# Point mutations in a nanobody designed against a Sphingomonas DUF2188 protein

Target, a DUF2188 domain-containing protein from an unclassified Sphingomonas: MGQALYYVVSDDGRWKVRHSGADYPYLTRPMALSAAIDAAHSSGSRGHEAEVLVQDEGGAWHTEWAYGRDPYPPED

Starting nanobody, numbered sequentially rather than by an antibody scheme: QVQLVESGGGLVQPGGRLRLSCAASGFTSNTFIVQWYRQSPGTERELVAAILIGNGRADYGDSVKGRFTISRDNAKTTVYLEMNSLKPEDTATYYCSAIKALRRYWGRGTQVTVSS

The predicted pose of the binder on its target:
Amino acid sequence: MGQALYYVVSDDGRWKVRHSGADYPYLTRPMALSAAIDAAHSSGSRGHEAEVLVQDEGGAWHTEWAYGRDPYPPED
Amino acid sequence: QVQLVESGGGLVQPGGRLRLSCAASGFTSNTFIVQWYRQSPGTERELVAAILIGNGRADYGDSVKGRFTISRDNAKTTVYLEMNSLKPEDTATYYCSAIKALRRYWGRGTQVTVSS
């Protein structure tokens, strides 16, 4: 089974989940993050290495949620 | 199979109030997002409001913030859009959309017309 990576991105104040070359828009960062975690959980349940990645202030990506590492639904 | 049915559209005067409903069925859990979009002829669909079904968190587009309220019933099978202080520019077909695991589902839409 392969990786399933979900990126929470902001472009001109618009939030999206980016996955497999497609963008899915959301009104806010919390909405995008929740959607990404839901999708990653679904992929992880099917055997993929699933992660949600976000950018820090410096633009570096880090894993915010990973299947098998973090609880679902996520705690605050 | 997932199904979304909108209702509650109609003709209303400026300054008026209207409540739209979106009945959602076929979902196996409460881990989905419902969004309201609207579209006027010749324009792109505008995302106006969204709710996380699981915890009730609601977010709004700038054009409707303070005038519209999105909510869900206790059974989490119906989502409402309460529209207050309606303006002629709110005239559009309103569509309910649901997202689960990044898969999007659409309703057929309901017409809202704001005119004197």
């Amino acid at each position: 089974m392969g990786q399933a990576l979900y990126y929470v991105v902001s472009d001109d104040g618009r939030w999206k989940v980016r996955h497999s070359g497609a963008d899915y828009p959301y009104l806010t960062r919390p909405m995008a993050l929740s959607a990404a975690i839901d999708a990653a959980h679904s992929s992880g349940s099917r055997g993929h290495e699933a992660e949600v990645l976000v950018q820090d202030e410096g633009g570096a990506w880090h894993t915010e949620w990973a299947y098998g590492r973090d609880p679902y639904p996520p705690e605050d | 199979q997932v199904q979304l049915v909108e209702s509650g559209g109609g003709l209303v005067q400026p300054g008026g109030r209207l409540r739209l409903s979106c009945a959602a069925s076929g979902f196996t859990s409460n881990t989905f997002i419902v969004q309201w979009y609207r579209q006027s002829p010749g324009t792109e669909r505008e995302l106006v409001a969204a709710i996380l079904i699981g915890n009730g968190r609601a977010d709004y587009g700038d054009s409707v913030k303070g005038r519209f309220t999105i909510s869900r019933d206790n059974a989490k099978t119906t989502v409402y859009l309460e529209m207050n202080s309606l303006k002629p520019e709110d005239t559009a077909t309103y569509y309910c959309s649901a997202i689960k695991a990044l898969r999007r589902y659409w309703g057929r839409g309901t017409q809202v017309t704001v005119s004197s």

The site comprised a target helix (P30 to S42), neighbouring strands (Y6, V17, H19, Y24, Y26) and loop residues (L27, T28, Y72). The binder's CDR2 lay over the start of the helix, CDR3 reached the strands and D38, and CDR1 touched the helix and Y72. All structures and binding effects were computed and would need experimental confirmation. Each mutant was compared with the template, the best design up to that point.

1. The first mutation was A to G at position 50 in CDR2, where the alanine packed on target M31. It made the nanobody a better predicted binder and was carried forward. G50 only grazed L27 and M31, while binder L47 gained contact with target Y26 and binder I99 lost it. Removing the methyl group may have relieved crowding.

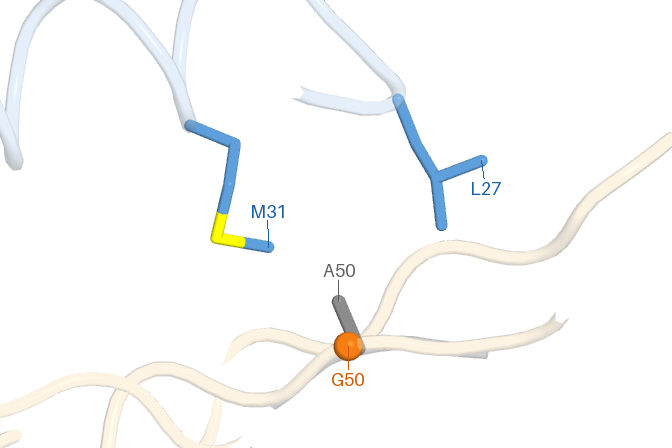
A to G at position 50 beside target L27 and M31, with the old side chain in gray, the new in orange and target residues in blue. In every panel, a dashed line is a polar contact in that particular model; the text counts only contacts that most of the models share.

2. L to N at position 52 replaced a CDR2 leucine resting on target M31 and S34. This mutant was predicted to bind far better and became the template. N52 touched both residues only lightly, binder D59 gained a hydrogen bond to the target T28 backbone, and binder I33 left Y26. A compact polar group probably suited the surface near S34 better than leucine.

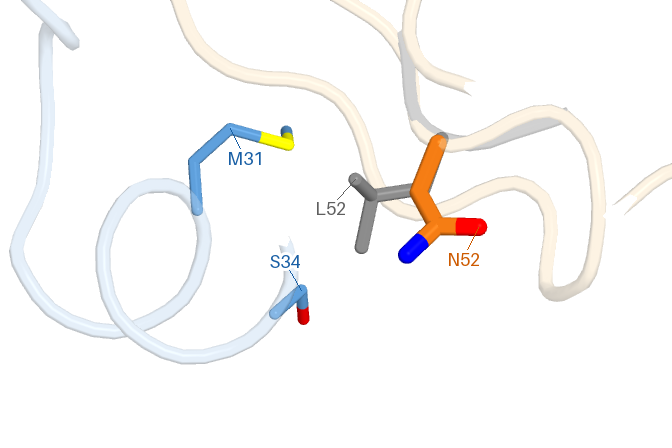
L to N at position 52, with target M31 and S34.

3. The binder was altered by R to L at position 104, a CDR3 residue that brushed target P25. Its predicted grip loosened, and the template stood. L104 packed on Y24, and other contacts formed with Y26 and M31, but binder D59 lost its bond to the T28 backbone. The added packing apparently did not offset that loss.

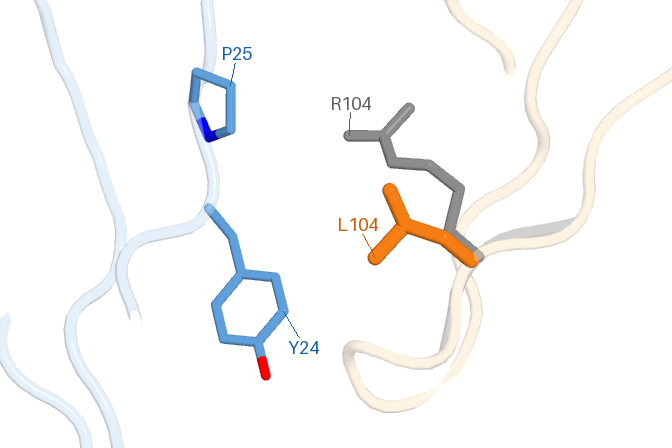
R to L at position 104, with target Y24 and P25.

4. T to K at position 31 changed a CDR1 threonine packed on target Y72. The modelled mutant held the target less firmly and was dropped. K31 still met Y72, but binder K100 and A101 lost their hold on target D38, including the salt bridge. The long, charged side chain may have disturbed that nearby pairing.

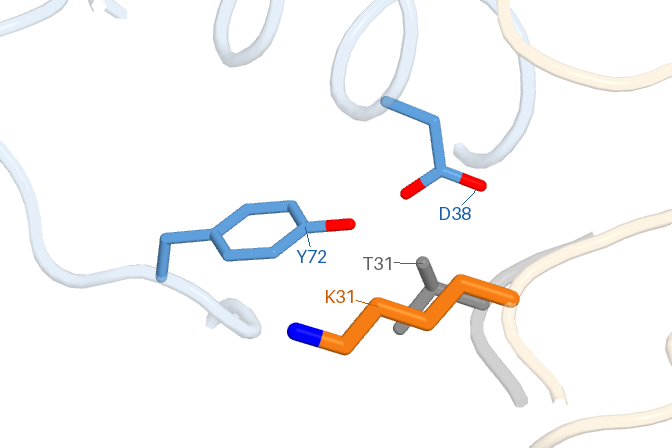
T to K at position 31, with target D38 and Y72.

5. The same threonine against Y72 underwent T to S at position 31. The result was a roughly equivalent predicted binder, so T31 stayed. S31 hydrogen-bonded to target D38 and Y72, which perhaps compensated for the missing methyl group.

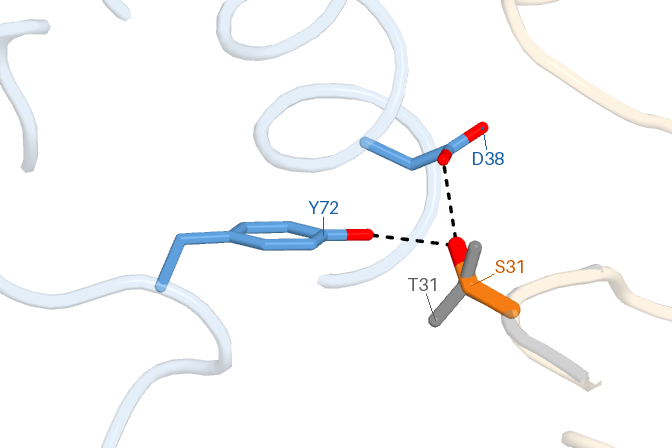
T to S at position 31, with target D38 and Y72.

6. D to S at position 59 removed a CDR2 aspartate that packed on target L27, T28 and M31 and hydrogen-bonded to T28, including its backbone. The mutant was predicted to bind far worse and was discarded. S59 retained only the L27 contact, although binder N52 now packed on M31. Serine was probably too short to reproduce the carboxylate's bonds.

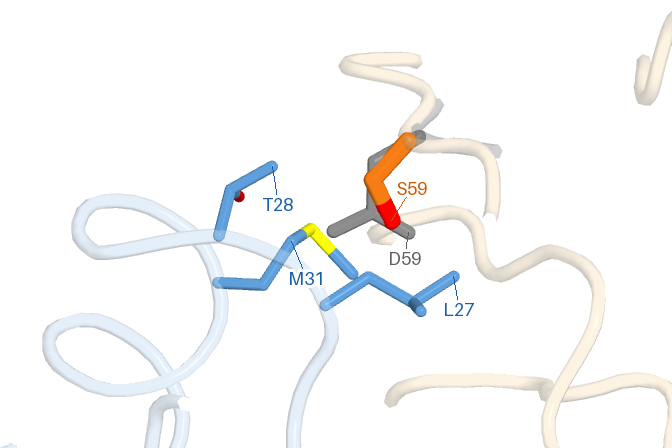
D to S at position 59, with target L27, T28 and M31.

7. R to Q at position 104 altered the arginine that skimmed target P25. The computed grip was about unchanged, and R104 was retained. Q104 made no lasting contact, while binder Q35 packed on target Y26. The arginine's charge thus seemed dispensable, at least with a polar replacement.

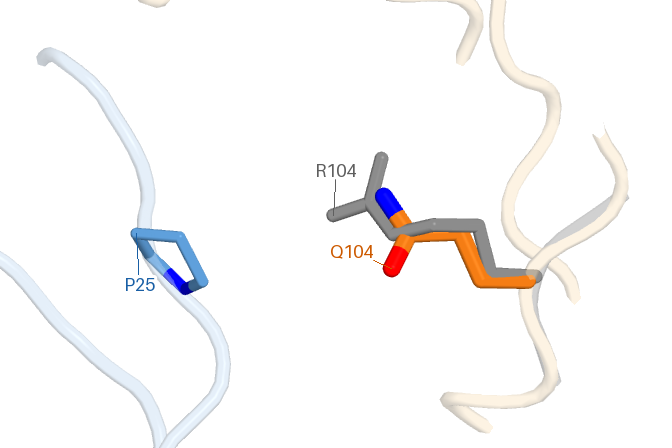
R to Q at position 104, with target P25.

8. A to V at position 101 enlarged a CDR3 residue whose backbone hydrogen-bonded to target D38. The binder was predicted to hold the target less firmly, and the mutation was rejected. V101 packed on A39 and S42, but the backbone bond disappeared, as did binder K100's salt bridge to D38 and binder T31's contact with Y72. The branched side chain likely shifted CDR3 on the helix.

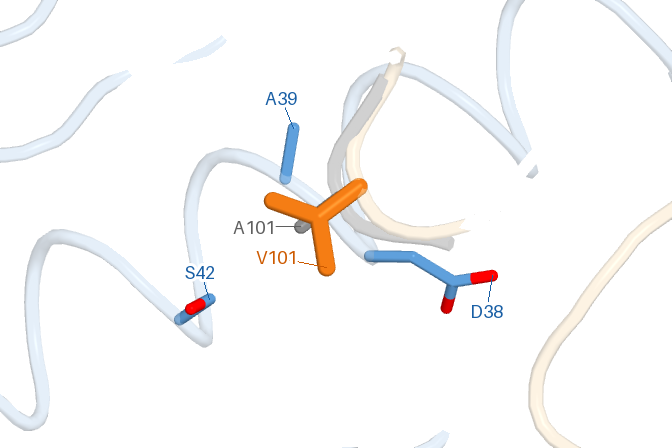
A to V at position 101, with target D38, A39 and S42.

9. L to Y at position 102 replaced the CDR3 leucine nestled among target Y6, V17, Y24, A35 and A39. This gave a poorer predicted binder, and L102 remained. Y102 kept most of that packing, reached H19 and formed a backbone hydrogen bond with Y24. Despite further gains elsewhere, binder K100 lost D38 and binder T31 lost Y72. Accommodating the hydroxyl-bearing ring may have displaced the loop.

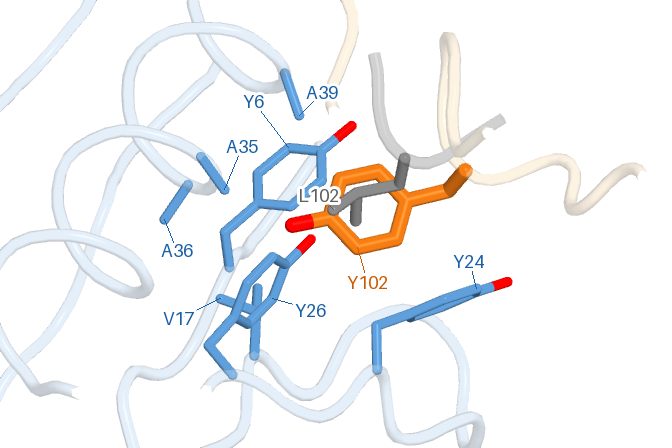
L to Y at position 102, with target Y6, V17, Y24, Y26, A35, A36 and A39.

10. G to R at position 54 added a side chain at a CDR2 position with no consistent target contact. The mutant was predicted to bind better and became the template. R54 packed on P73 and formed a salt bridge with D76. Its length and positive charge evidently let it reach the target's acidic C-terminal end.

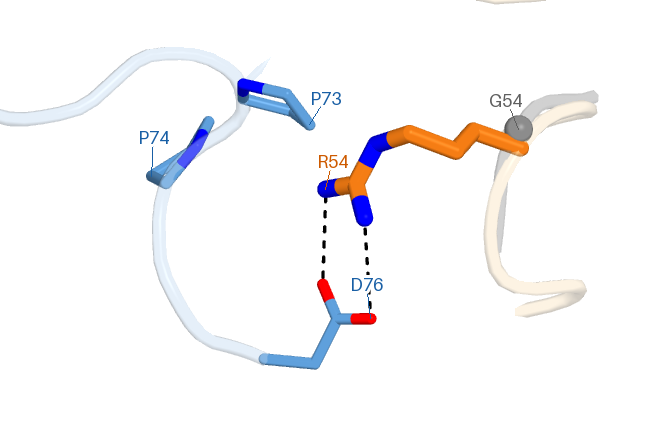
G to R at position 54, with target P73, P74 and D76.

11. The binder was altered by N to D at position 52, where the asparagine now hydrogen-bonded to target S34. Its predicted grip stayed about the same, and N52 was kept. D52 preserved the bond, suggesting that size and hydrogen bonding mattered more here than charge.

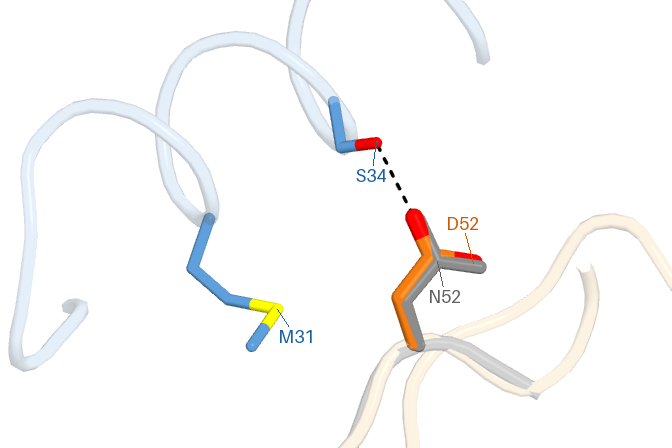
N to D at position 52, with target M31 and S34.

12. T to S at position 31 was repeated on the current template, where the threonine both packed on and hydrogen-bonded to target Y72. The modelled mutant held about as firmly and was not adopted. This time S31 merely grazed D38 and Y72, so the contacts did not explain the tolerance.

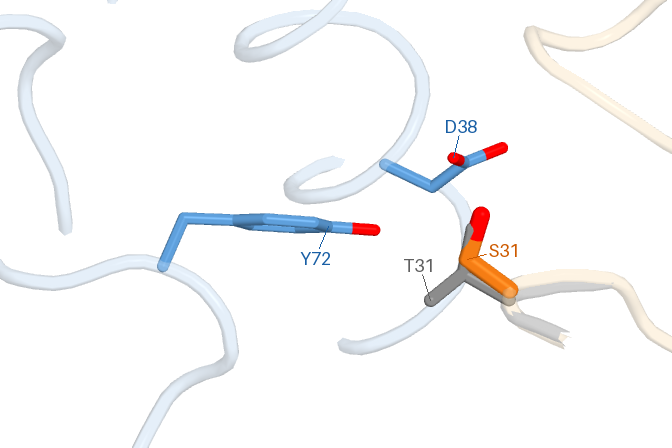
T to S at position 31, with target D38 and Y72.

13. T to I at position 31 removed the hydroxyl from the threonine bonded to target Y72. It made the nanobody a poorer predicted binder and was set aside. I31 had no stable contact, and binder F32 settled on target S34, A35 and D38. Binder N52 and N55 lost their hydrogen bonds to S34 and D76, respectively. Together with the lysine and serine mutants, this suggested a preference for a small hydroxyl-bearing residue.

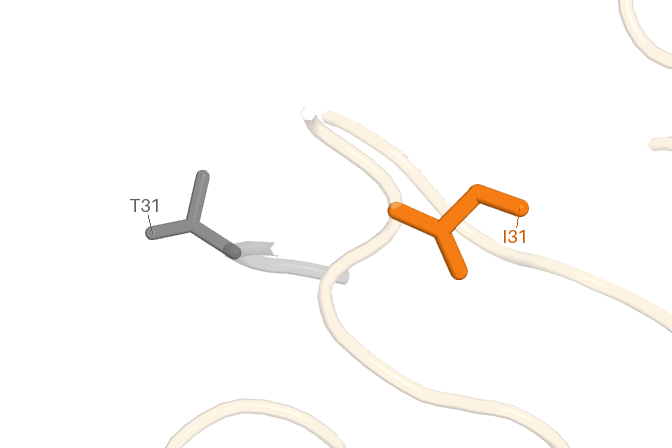
T to I at position 31, with the old binder overlaid on the new pose and no target residue near enough to draw.

14. G to I at position 50 placed a branched side chain where glycine lightly touched target L27 and M31. The mutant was predicted to bind far worse and was discarded. No reliable binding pose emerged. The order of glycine, then alanine, then isoleucine was consistent with very little room at this position.

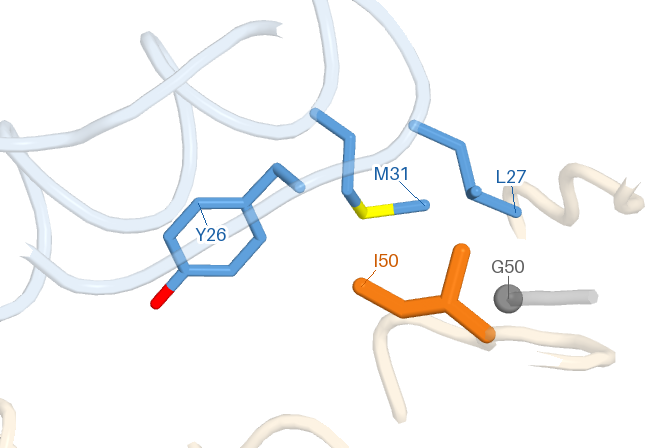
G to I at position 50, with target Y26, L27 and M31.

15. L to F at position 102 changed the leucine packed on target Y6, V17, Y24 and A39. The computed grip was essentially maintained, and the template stood. F102 exchanged A39 for H19 and A22, while binder I99 and R104 gained contact with Y24. Unlike tyrosine, phenylalanine spared the D38 interactions, hinting that the hydroxyl had been the obstacle, although the templates differed.

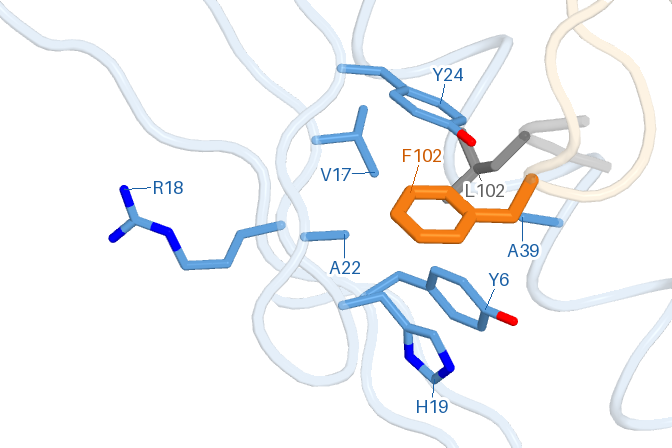
L to F at position 102, with target Y6, V17, R18, H19, A22, Y24 and A39.

16. D to F at position 59 replaced the aspartate bonded to target T28 and packed against L27 and M31. The binder was predicted to hold far less firmly, and D59 stayed. The mutant could not be placed on the target with confidence. Like serine, phenylalanine presumably could not supply the T28 bonds, and its ring may also have clashed.

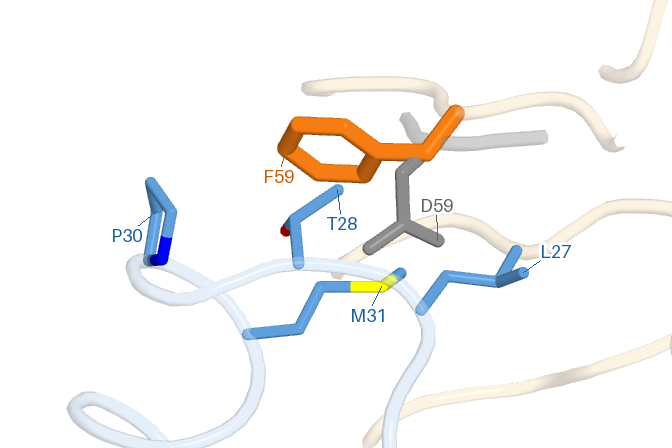
D to F at position 59, with target L27, T28, P30 and M31.

17. R to I at position 54 removed the arginine that lay on target P73 and paired with D76. This gave a poorer predicted binder, so R54 was retained. I54 found no steady partner, and binder T31, N52 and N55 lost contacts with Y72, S34 and D76, respectively, while binder F32 and I33 gained packing. Reach and charge, rather than bulk alone, probably explained arginine's advantage.

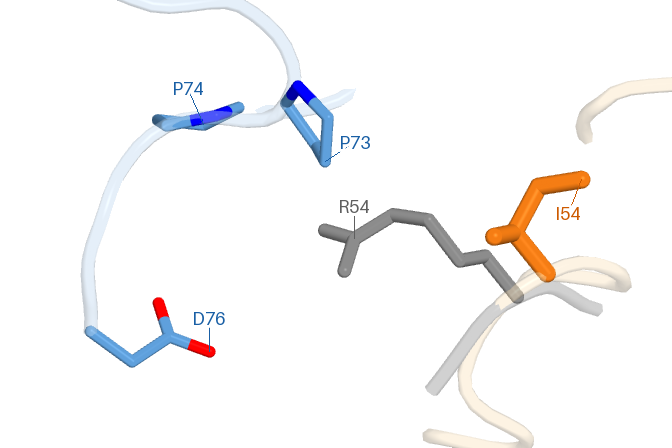
R to I at position 54, with target P73, P74 and D76.

18. N to D at position 30 altered a CDR1 residue with no regular target contact. The mutant was expected to bind about the same, and the template was unchanged. D30 also stayed clear of the target, which likely explained the indifference to charge.

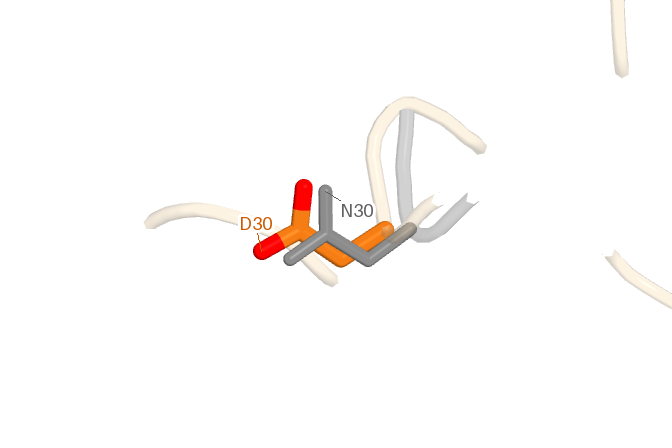
N to D at position 30, with no target residue near enough to draw.

The best design combined A to G at position 50, L to N at position 52 and G to R at position 54. It was predicted to bind far better than the starting nanobody, with a confidently modelled interface.

Final sequence: QVQLVESGGGLVQPGGRLRLSCAASGFTSNTFIVQWYRQSPGTERELVAGINIRNGRADYGDSVKGRFTISRDNAKTTVYLEMNSLKPEDTATYYCSAIKALRRYWGRGTQVTVSS

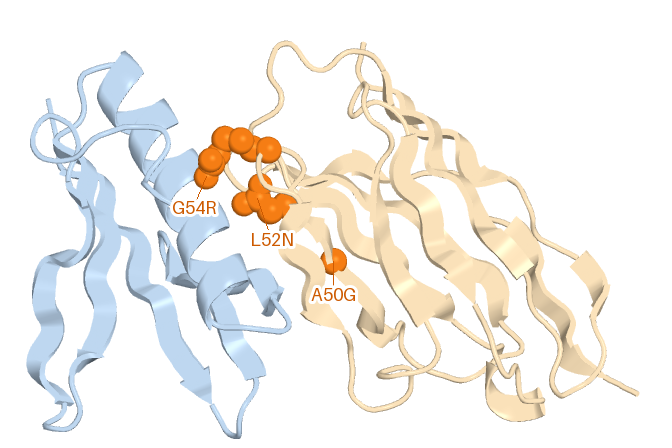
The final complex, with the target in pale blue, the binder in pale orange and side chains that differ from the start as orange spheres.

Overall, the predictions favored a close-fitting, largely polar CDR2: glycine at binder position 50 beside target M31, asparagine or aspartate at 52 for S34, arginine at 54 for P73 and D76, and aspartate at 59 for T28. In CDR3 they favored preserving the hold of K100 and a small A101 on target D38, with leucine or phenylalanine at 102 against Y6, V17 and Y24. In CDR1, threonine or serine at 31 suited target Y72. Positions 30 and 104 tolerated the polar substitutions tested. The predictions disfavored bulk at 31, 50 and 101, tyrosine at 102, leucine at 52 and 104, and loss of R54 or D59. Extra packing generally did not improve predicted binding when it cost the polar contacts with target T28, S34, D38 or D76.